The binding site on the prophage maintenance system killer protein of Pseudomonadota is largely helical, with leucines and an isoleucine set among polar and charged residues. The chemical problem for a nanobody is to cover the greasy side chains while leaving their polar neighbours access to water or a hydrogen-bond partner. All structures and binding effects here are model predictions, and experiments might show otherwise.

Target sequence: MIDDELVALIHQTVLADEAGLKGRADMARLDGALSRIANWRQYENLEDIYEIAALYAQAIAKAHAFPDGNKRTALLTMLTYLDLQGISIAADQGLDDLIVSLAAGETDFKQLAETLRRLDKE

Starting nanobody sequence: QVKLEESGGGLVQAGGSLRLSCAASGRTISNGLMGWFRQTPGKERELVAAIGGIIGTTHYADSVKGRFTISRDNAKSTVYLQMNSLKPEDTAVYYCAALDASDARIYWGPGTQVTVSS

Computed backbone of the complex, before any changes:
Amino acid sequence: MIDDELVALIHQTVLADEAGLKGRADMARLDGALSRIANWRQYENLEDIYEIAALYAQAIAKAHAFPDGNKRTALLTMLTYLDLQGISIAADQGLDDLIVSLAAGETDFKQLAETLRRLDKE
Amino acid sequence: QVKLEESGGGLVQAGGSLRLSCAASGRTISNGLMGWFRQTPGKERELVAAIGGIIGTTHYADSVKGRFTISRDNAKSTVYLQMNSLKPEDTAVYYCAALDASDARIYWGPGTQVTVSS
Repeated sequence: MIDDELVALIHQTVLADEAGLKGRADMARLDGALSRIANWRQYENLEDIYEIAALYAQAIAKAHAFPDGNKRTALLTMLTYLDLQGISIAADQGLDDLIVSLAAGETDFKQLAETLRRLDKE
Repeated sequence: QVKLEESGGGLVQAGGSLRLSCAASGRTISNGLMGWFRQTPGKERELVAAIGGIIGTTHYADSVKGRFTISRDNAKSTVYLQMNSLKPEDTAVYYCAALDASDARIYWGPGTQVTVSS
């Protein structure tokens, strides 16, 4: 599991500012979003690792927990989860455009999960 | 490309100490997040400690707070984990990890076994 404090450290890495923006994060929003993923895994028997990865991206991108860098943090956290599962997908596969669409509500996490599954097989 | 190599693992009695080292080589991770994860058979890797690359902000899992200390020597491209007051529950393979934000990828070392006997 990836917790809210690890996500905040990923965010600091994205902005190259370990001291500046961490104290401005809305950790309650972040913890709430991440807790919903844990609940889905337990009570809805969500086991699809690509769907779980995409849920991390959706939760972080929509939580608006950071003043800046939410979408890139969402991308890196998603890819971090997949790496923990033994799956490496390169960031330069157009995934940041998909994260933008996901945050805007134009796509959902299942559409992102299908893209991740396809990229893993290629 | 980043290559990570851990060292310092081994067998130690409960209450003892070990110091793990992780040397990074290859492409420089200019502001990379580095850390230690551990894994027991049949479980997901879990975070132990992480350290930021610029200021060195640290984060620890609750289970190791007060016992483990992460530190970084940027001149040597090396991250350390000082593990004190070891418990049998700390027995695991310890993996060094580095996040490269520029290519959105985690790099892993091959892991080093830590075994704490009671």

Numbering runs sequentially along each chain, without an antibody scheme. The starting nanobody, our first working design, meets the target through all three CDR loops and its framework. Every substitution is in the nanobody.

Round 1 tries Ala50Asp + Gly53Ala in CDR2, where the old residues graze target Leu9 and Glu18, respectively. The pair is flagged for a predicted affinity loss and dropped. No reliable bound arrangement emerges. A carboxylate beside leucine may be costly, or the loop may need glycine's flexibility; the two effects cannot be separated.

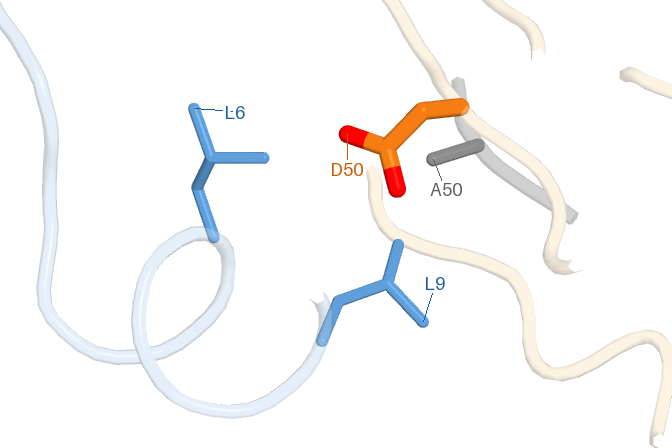
Ala50Asp near target Leu6 and Leu9, with the old side chain in gray, the new in orange and target residues in blue. Throughout, dashed lines are the polar contacts of just the one model drawn; some don't hold up in repeat predictions, and the text doesn't count them.

Round 2 tries Thr57Asn at a CDR2 residue resting on target Leu9. The predicted binding call is no real change, so threonine stays. Asparagine hydrogen-bonds to target Gln12, while nanobody Leu33 gains a backbone hydrogen bond with target Thr13 and loses target Ile10. Polar gains seem to offset nonpolar losses.

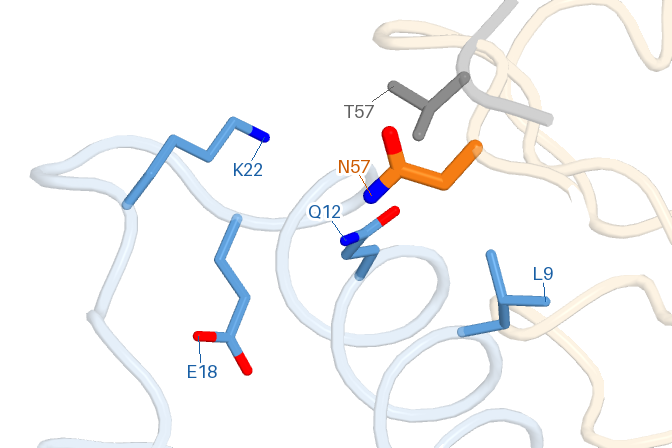
Thr57Asn with target Leu9, Gln12, Glu18 and Lys22.

Round 3 tries Ile54Val in CDR2. The isoleucine touches target Ala16 and makes a backbone hydrogen bond with target Glu18. The computed consequence for complex formation is negligible, and isoleucine stays. Valine keeps the hydrogen bond but loses Ala16, suggesting that this contact matters little.

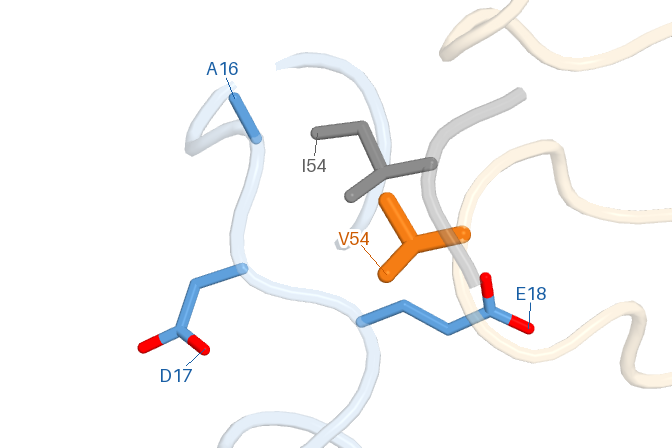
Ile54Val with target Ala16, Asp17 and Glu18.

Round 4 tries Gly52Leu + Leu99Met. Gly52 in CDR2 brushes target Glu18, and Leu99 in CDR3 lies against target Ile10. Against the working design, the variant ranks lower for predicted binding and is dropped. Its placement is uncertain. Leucine could crowd CDR2, or flexible methionine could fit less snugly.

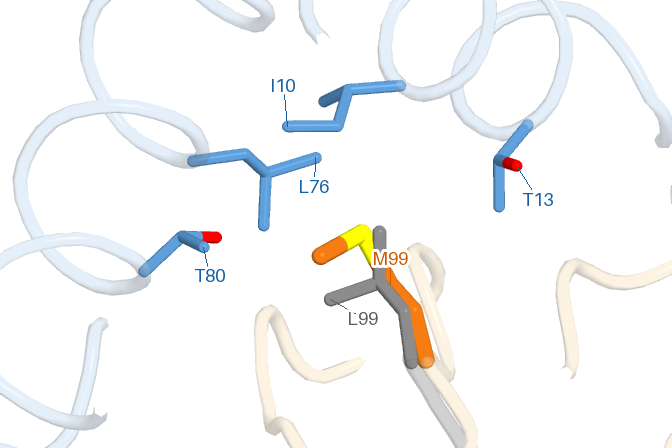
Leu99Met with target Ile10, Thr13, Leu76 and Thr80.

Round 5 tries Leu33Val in CDR1, where leucine covers target Leu9, Ile10 and Thr13. The flag is a predicted affinity loss, so leucine stays. The complex cannot be modelled with confidence; valine is probably too short to span this patch.

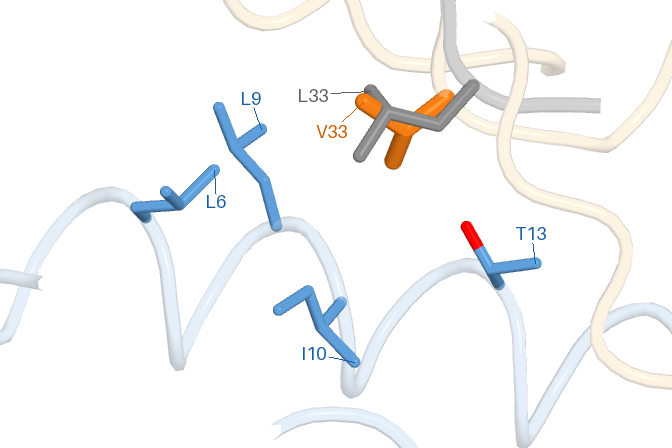
Leu33Val with target Leu6, Leu9, Ile10 and Thr13.

Round 6 tries Ile106Val at a CDR3 residue contacting target Thr80 and Asp83. The binding call is no predicted change, and the working design stands. Valine reaches the same partners, so isoleucine's extra carbon appears dispensable.

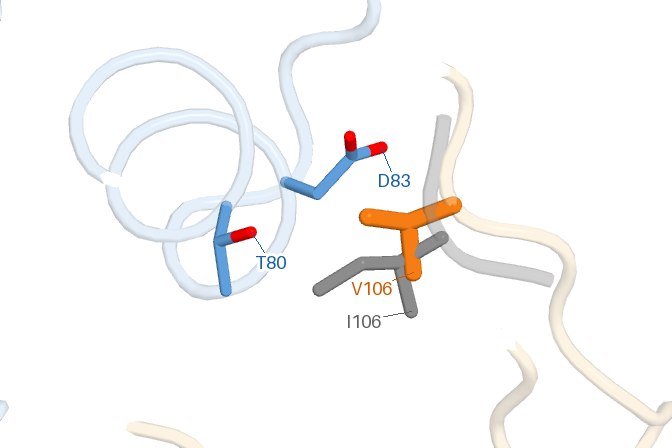
Ile106Val with target Thr80 and Asp83.

Round 7 tries Ala104Phe in CDR3, where alanine touches target Leu76. The modelled effect on complex formation is a gain, and this becomes the working design. The ring keeps Leu76 and extends to target Arg72, Leu75 and Ala91. Covering that largely nonpolar surface apparently outweighs the loss of a backbone hydrogen bond between nanobody Ala101 and target Arg72.

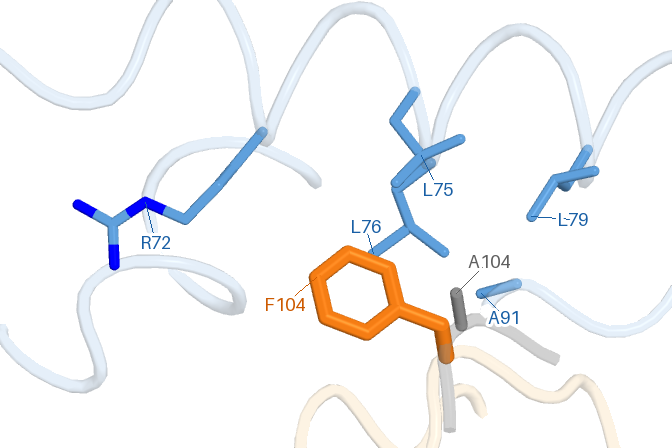
Ala104Phe with target Arg72, Leu75, Leu76, Leu79 and Ala91.

Round 8 tries Leu33Phe, returning to the leucine over target Leu9, Ile10 and Thr13. Benchmarked against the working design, it ranks lower for predicted binding and is set aside. No dependable complex results. Since smaller valine also loses, shape seems to matter beyond hydrophobicity.

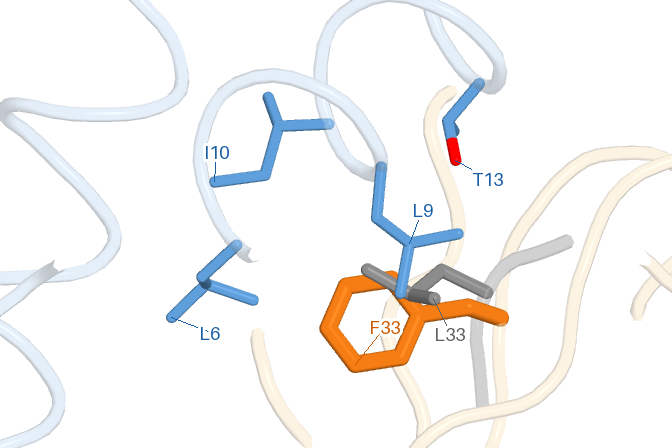
Leu33Phe with target Leu6, Leu9, Ile10 and Thr13.

Round 9 tries Leu33Tyr on that same patch. It draws a flag for lower predicted affinity and is discarded. The binding geometry is again unresolved, and the hydroxyl seems to offer no remedy for an ill-fitting ring.

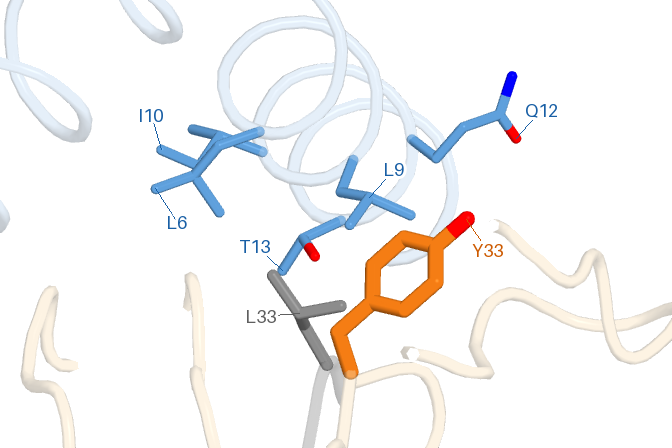
Leu33Tyr with target Leu6, Leu9, Ile10, Gln12 and Thr13.

Round 10 tries Leu99Asp. In the working design, this leucine touches target Ile10 and Leu76. The call is a large loss in predicted binding, so leucine remains. There is no trustworthy placement, plausibly because a charge between hydrocarbon side chains sheds water without finding a partner.

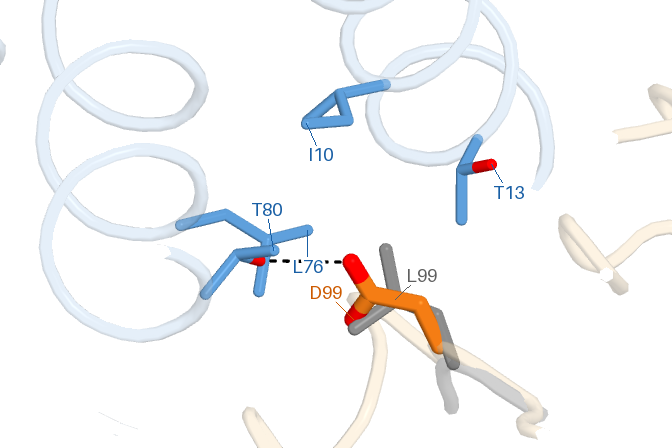
Leu99Asp with target Ile10, Thr13, Leu76 and Thr80.

Round 11 tries Leu33Gly, removing the side chain that covers target Leu9, Ile10 and Thr13. Predicted complex formation suffers heavily, and the variant is dropped. No convincing complex is found. Glycine likely leaves a cavity, fitting the idea that this position needs leucine's size and shape.

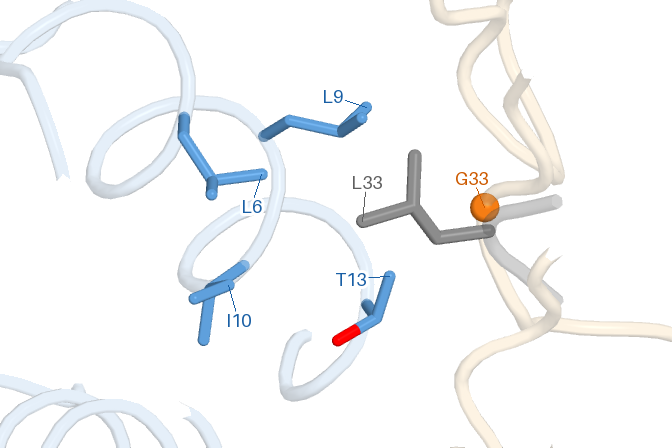
Leu33Gly with target Leu6, Leu9, Ile10 and Thr13.

Round 12 tries Ile55Asp + Leu99Ile. Ile55 in CDR2 contacts target Glu18 and Ala19, with a backbone hydrogen bond to Glu18; Leu99 touches target Ile10 and Leu76. The variant ranks far higher for predicted binding and becomes the working design. Asp55 hydrogen-bonds to target Gln12, Ile99 retains only Leu76, and nanobody His59 trades target Leu9 for Asp3. A polar partner for Gln12 may help, as may different branching at 99, but neither substitution is tested alone.

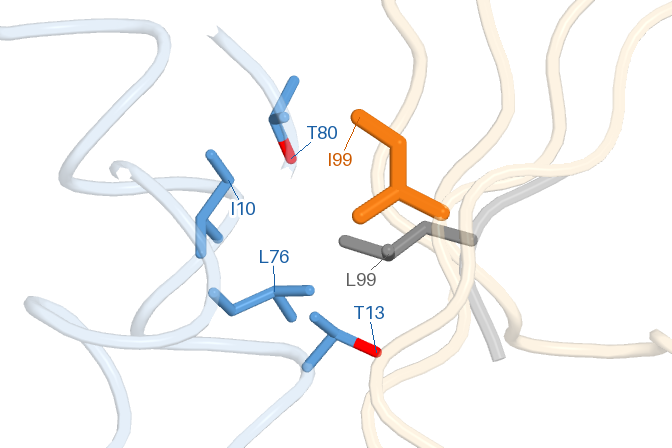
Leu99Ile with target Ile10, Thr13, Leu76 and Thr80.

Round 13 revisits Ile106Val, with the isoleucine now touching target Leu79 as well as Thr80 and Asp83. The flag is a predicted affinity gain, and valine joins the working design. It keeps Thr80 and Asp83 and releases Leu79, while framework Trp108 gains contact with target Asp83. The substitution was neutral in round 6, so the intervening changes may have made a smaller side chain the better fit.

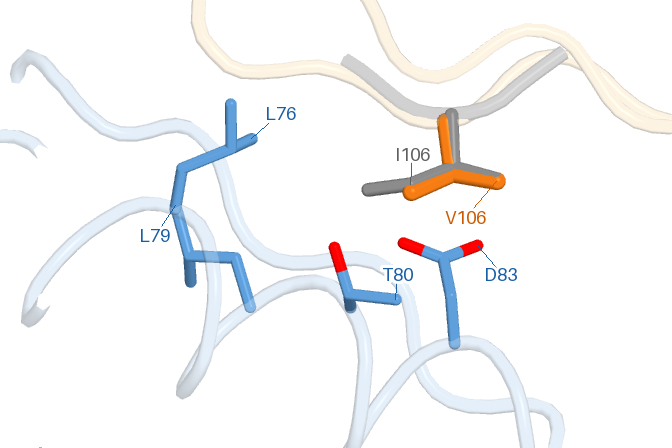
Ile106Val with target Leu76, Leu79, Thr80 and Asp83.

Round 14 tries Ile99Val + Ala101Tyr in CDR3. Ile99 meets target Leu76, and Ala101 sits against target Thr13 and Val14. The predicted binding call is a large loss, and neither is kept. The nanobody cannot be placed reliably. Tyrosine may overfill alanine's space, valine may fall short of Leu76, or both.

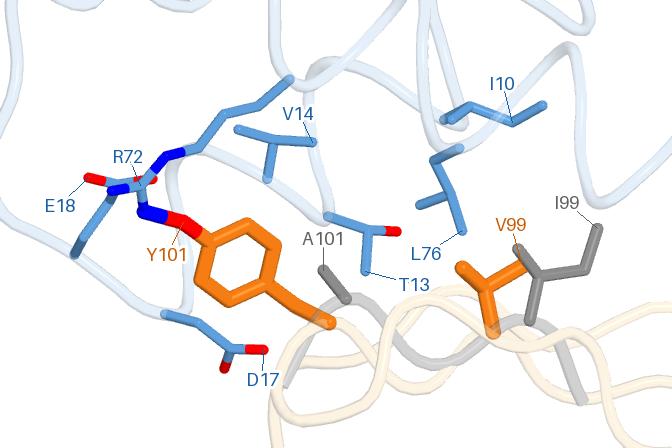
Ile99Val + Ala101Tyr with target Ile10, Thr13, Val14, Asp17, Glu18, Arg72 and Leu76.

Round 15 tries Gly32Met at a CDR1 position with no persistent target contact. It makes essentially no difference to predicted complex formation, so glycine stays. Methionine finds no partner either, which probably explains the tie, although nanobody Glu44 loses a hydrogen bond to the backbone of target Met1 and nanobody Trp108 loses target Asp83.

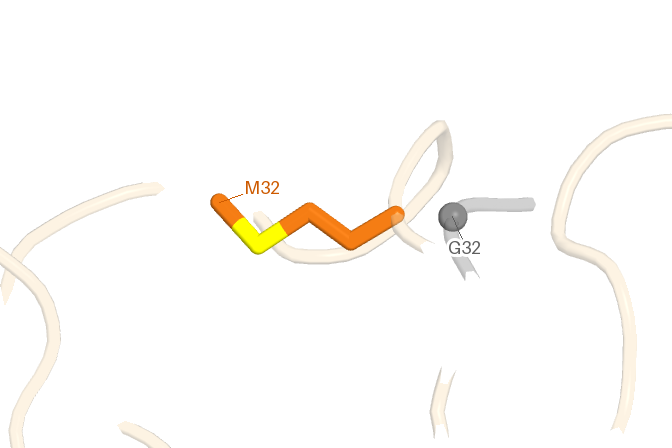
Gly32Met, with no target residue close enough to draw.

Round 16 tries Gly56Leu + Asp103Tyr. Gly56 in CDR2 has no lasting target contact, and Asp103 in CDR3 skims target Ala91. Compared with the working design, the pair ranks lower for predicted binding and is dropped. Neither new side chain engages the target consistently, and nanobody Trp108 loses target Asp83. That contact also vanished in the neutral round 15, so the contacts do not explain this result.

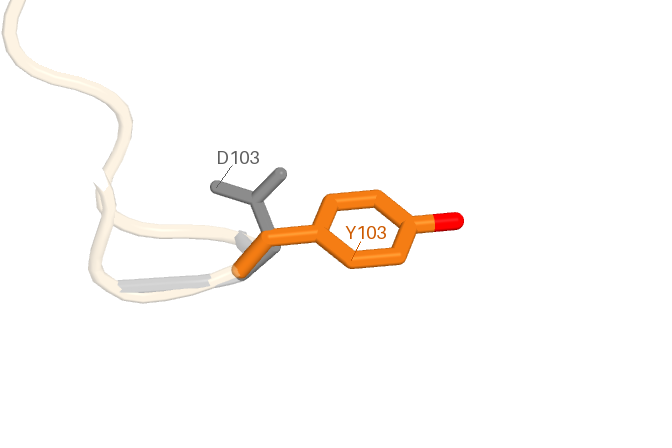
Asp103Tyr, with no target residue close enough to draw.

The best design overall is the one from round 13, carrying Ile55Asp + Leu99Ile + Ala104Phe + Ile106Val. Its predicted binding is far better than the starting nanobody's, and its interface is modelled with confidence.

Final nanobody sequence: QVKLEESGGGLVQAGGSLRLSCAASGRTISNGLMGWFRQTPGKERELVAAIGGIDGTTHYADSVKGRFTISRDNAKSTVYLQMNSLKPEDTAVYYCAAIDASDFRVYWGPGTQVTVSS

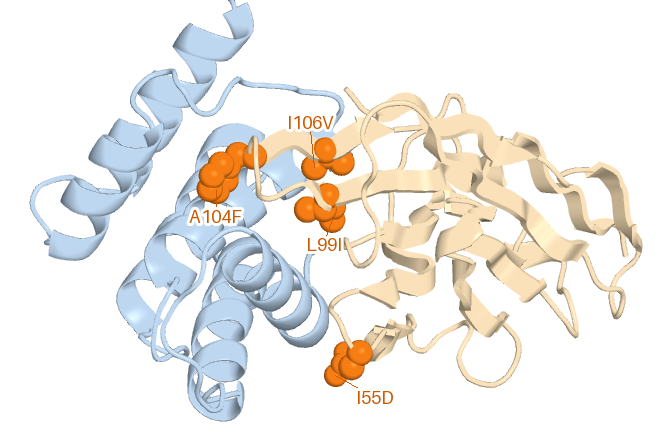
The whole final complex, with the target in pale blue, the nanobody in pale orange and side chains that differ from the start as orange spheres.

For this target, the predictions favor closely fitted nonpolar side chains. Nanobody position 33 wants leucine over target Leu9, Ile10 and Thr13, and position 104 benefits from phenylalanine against target Arg72, Leu75, Leu76 and Ala91. Position 99 suits a branched hydrophobe such as isoleucine beside target Leu76. Alanine at 101 fits against target Thr13 and Val14, and valine at 106 against target Thr80 and Asp83, though valine's advantage depends on the other substitutions. Framework Phe37, Leu47 and Trp108, never varied, cover target Leu6 and Leu84.

Polar groups complete the modelled interface: nanobody Glu44 hydrogen-bonds to target Met1 and Gln85, His59 to target Asp3, and Trp108 to target Asp83. Asp55 is favored as a pair with Ile99, but in the final model target Gln12 forms a backbone hydrogen bond with nanobody Gly53 instead. The predictions argue against shrinking or adding a ring at 33 and against a negative charge at 99. More tentatively, since these came in pairs, they discourage enlarging Ala101, adding an acid at 50 or replacing the CDR2 glycines. Bulk that never reaches the target brings no predicted gain.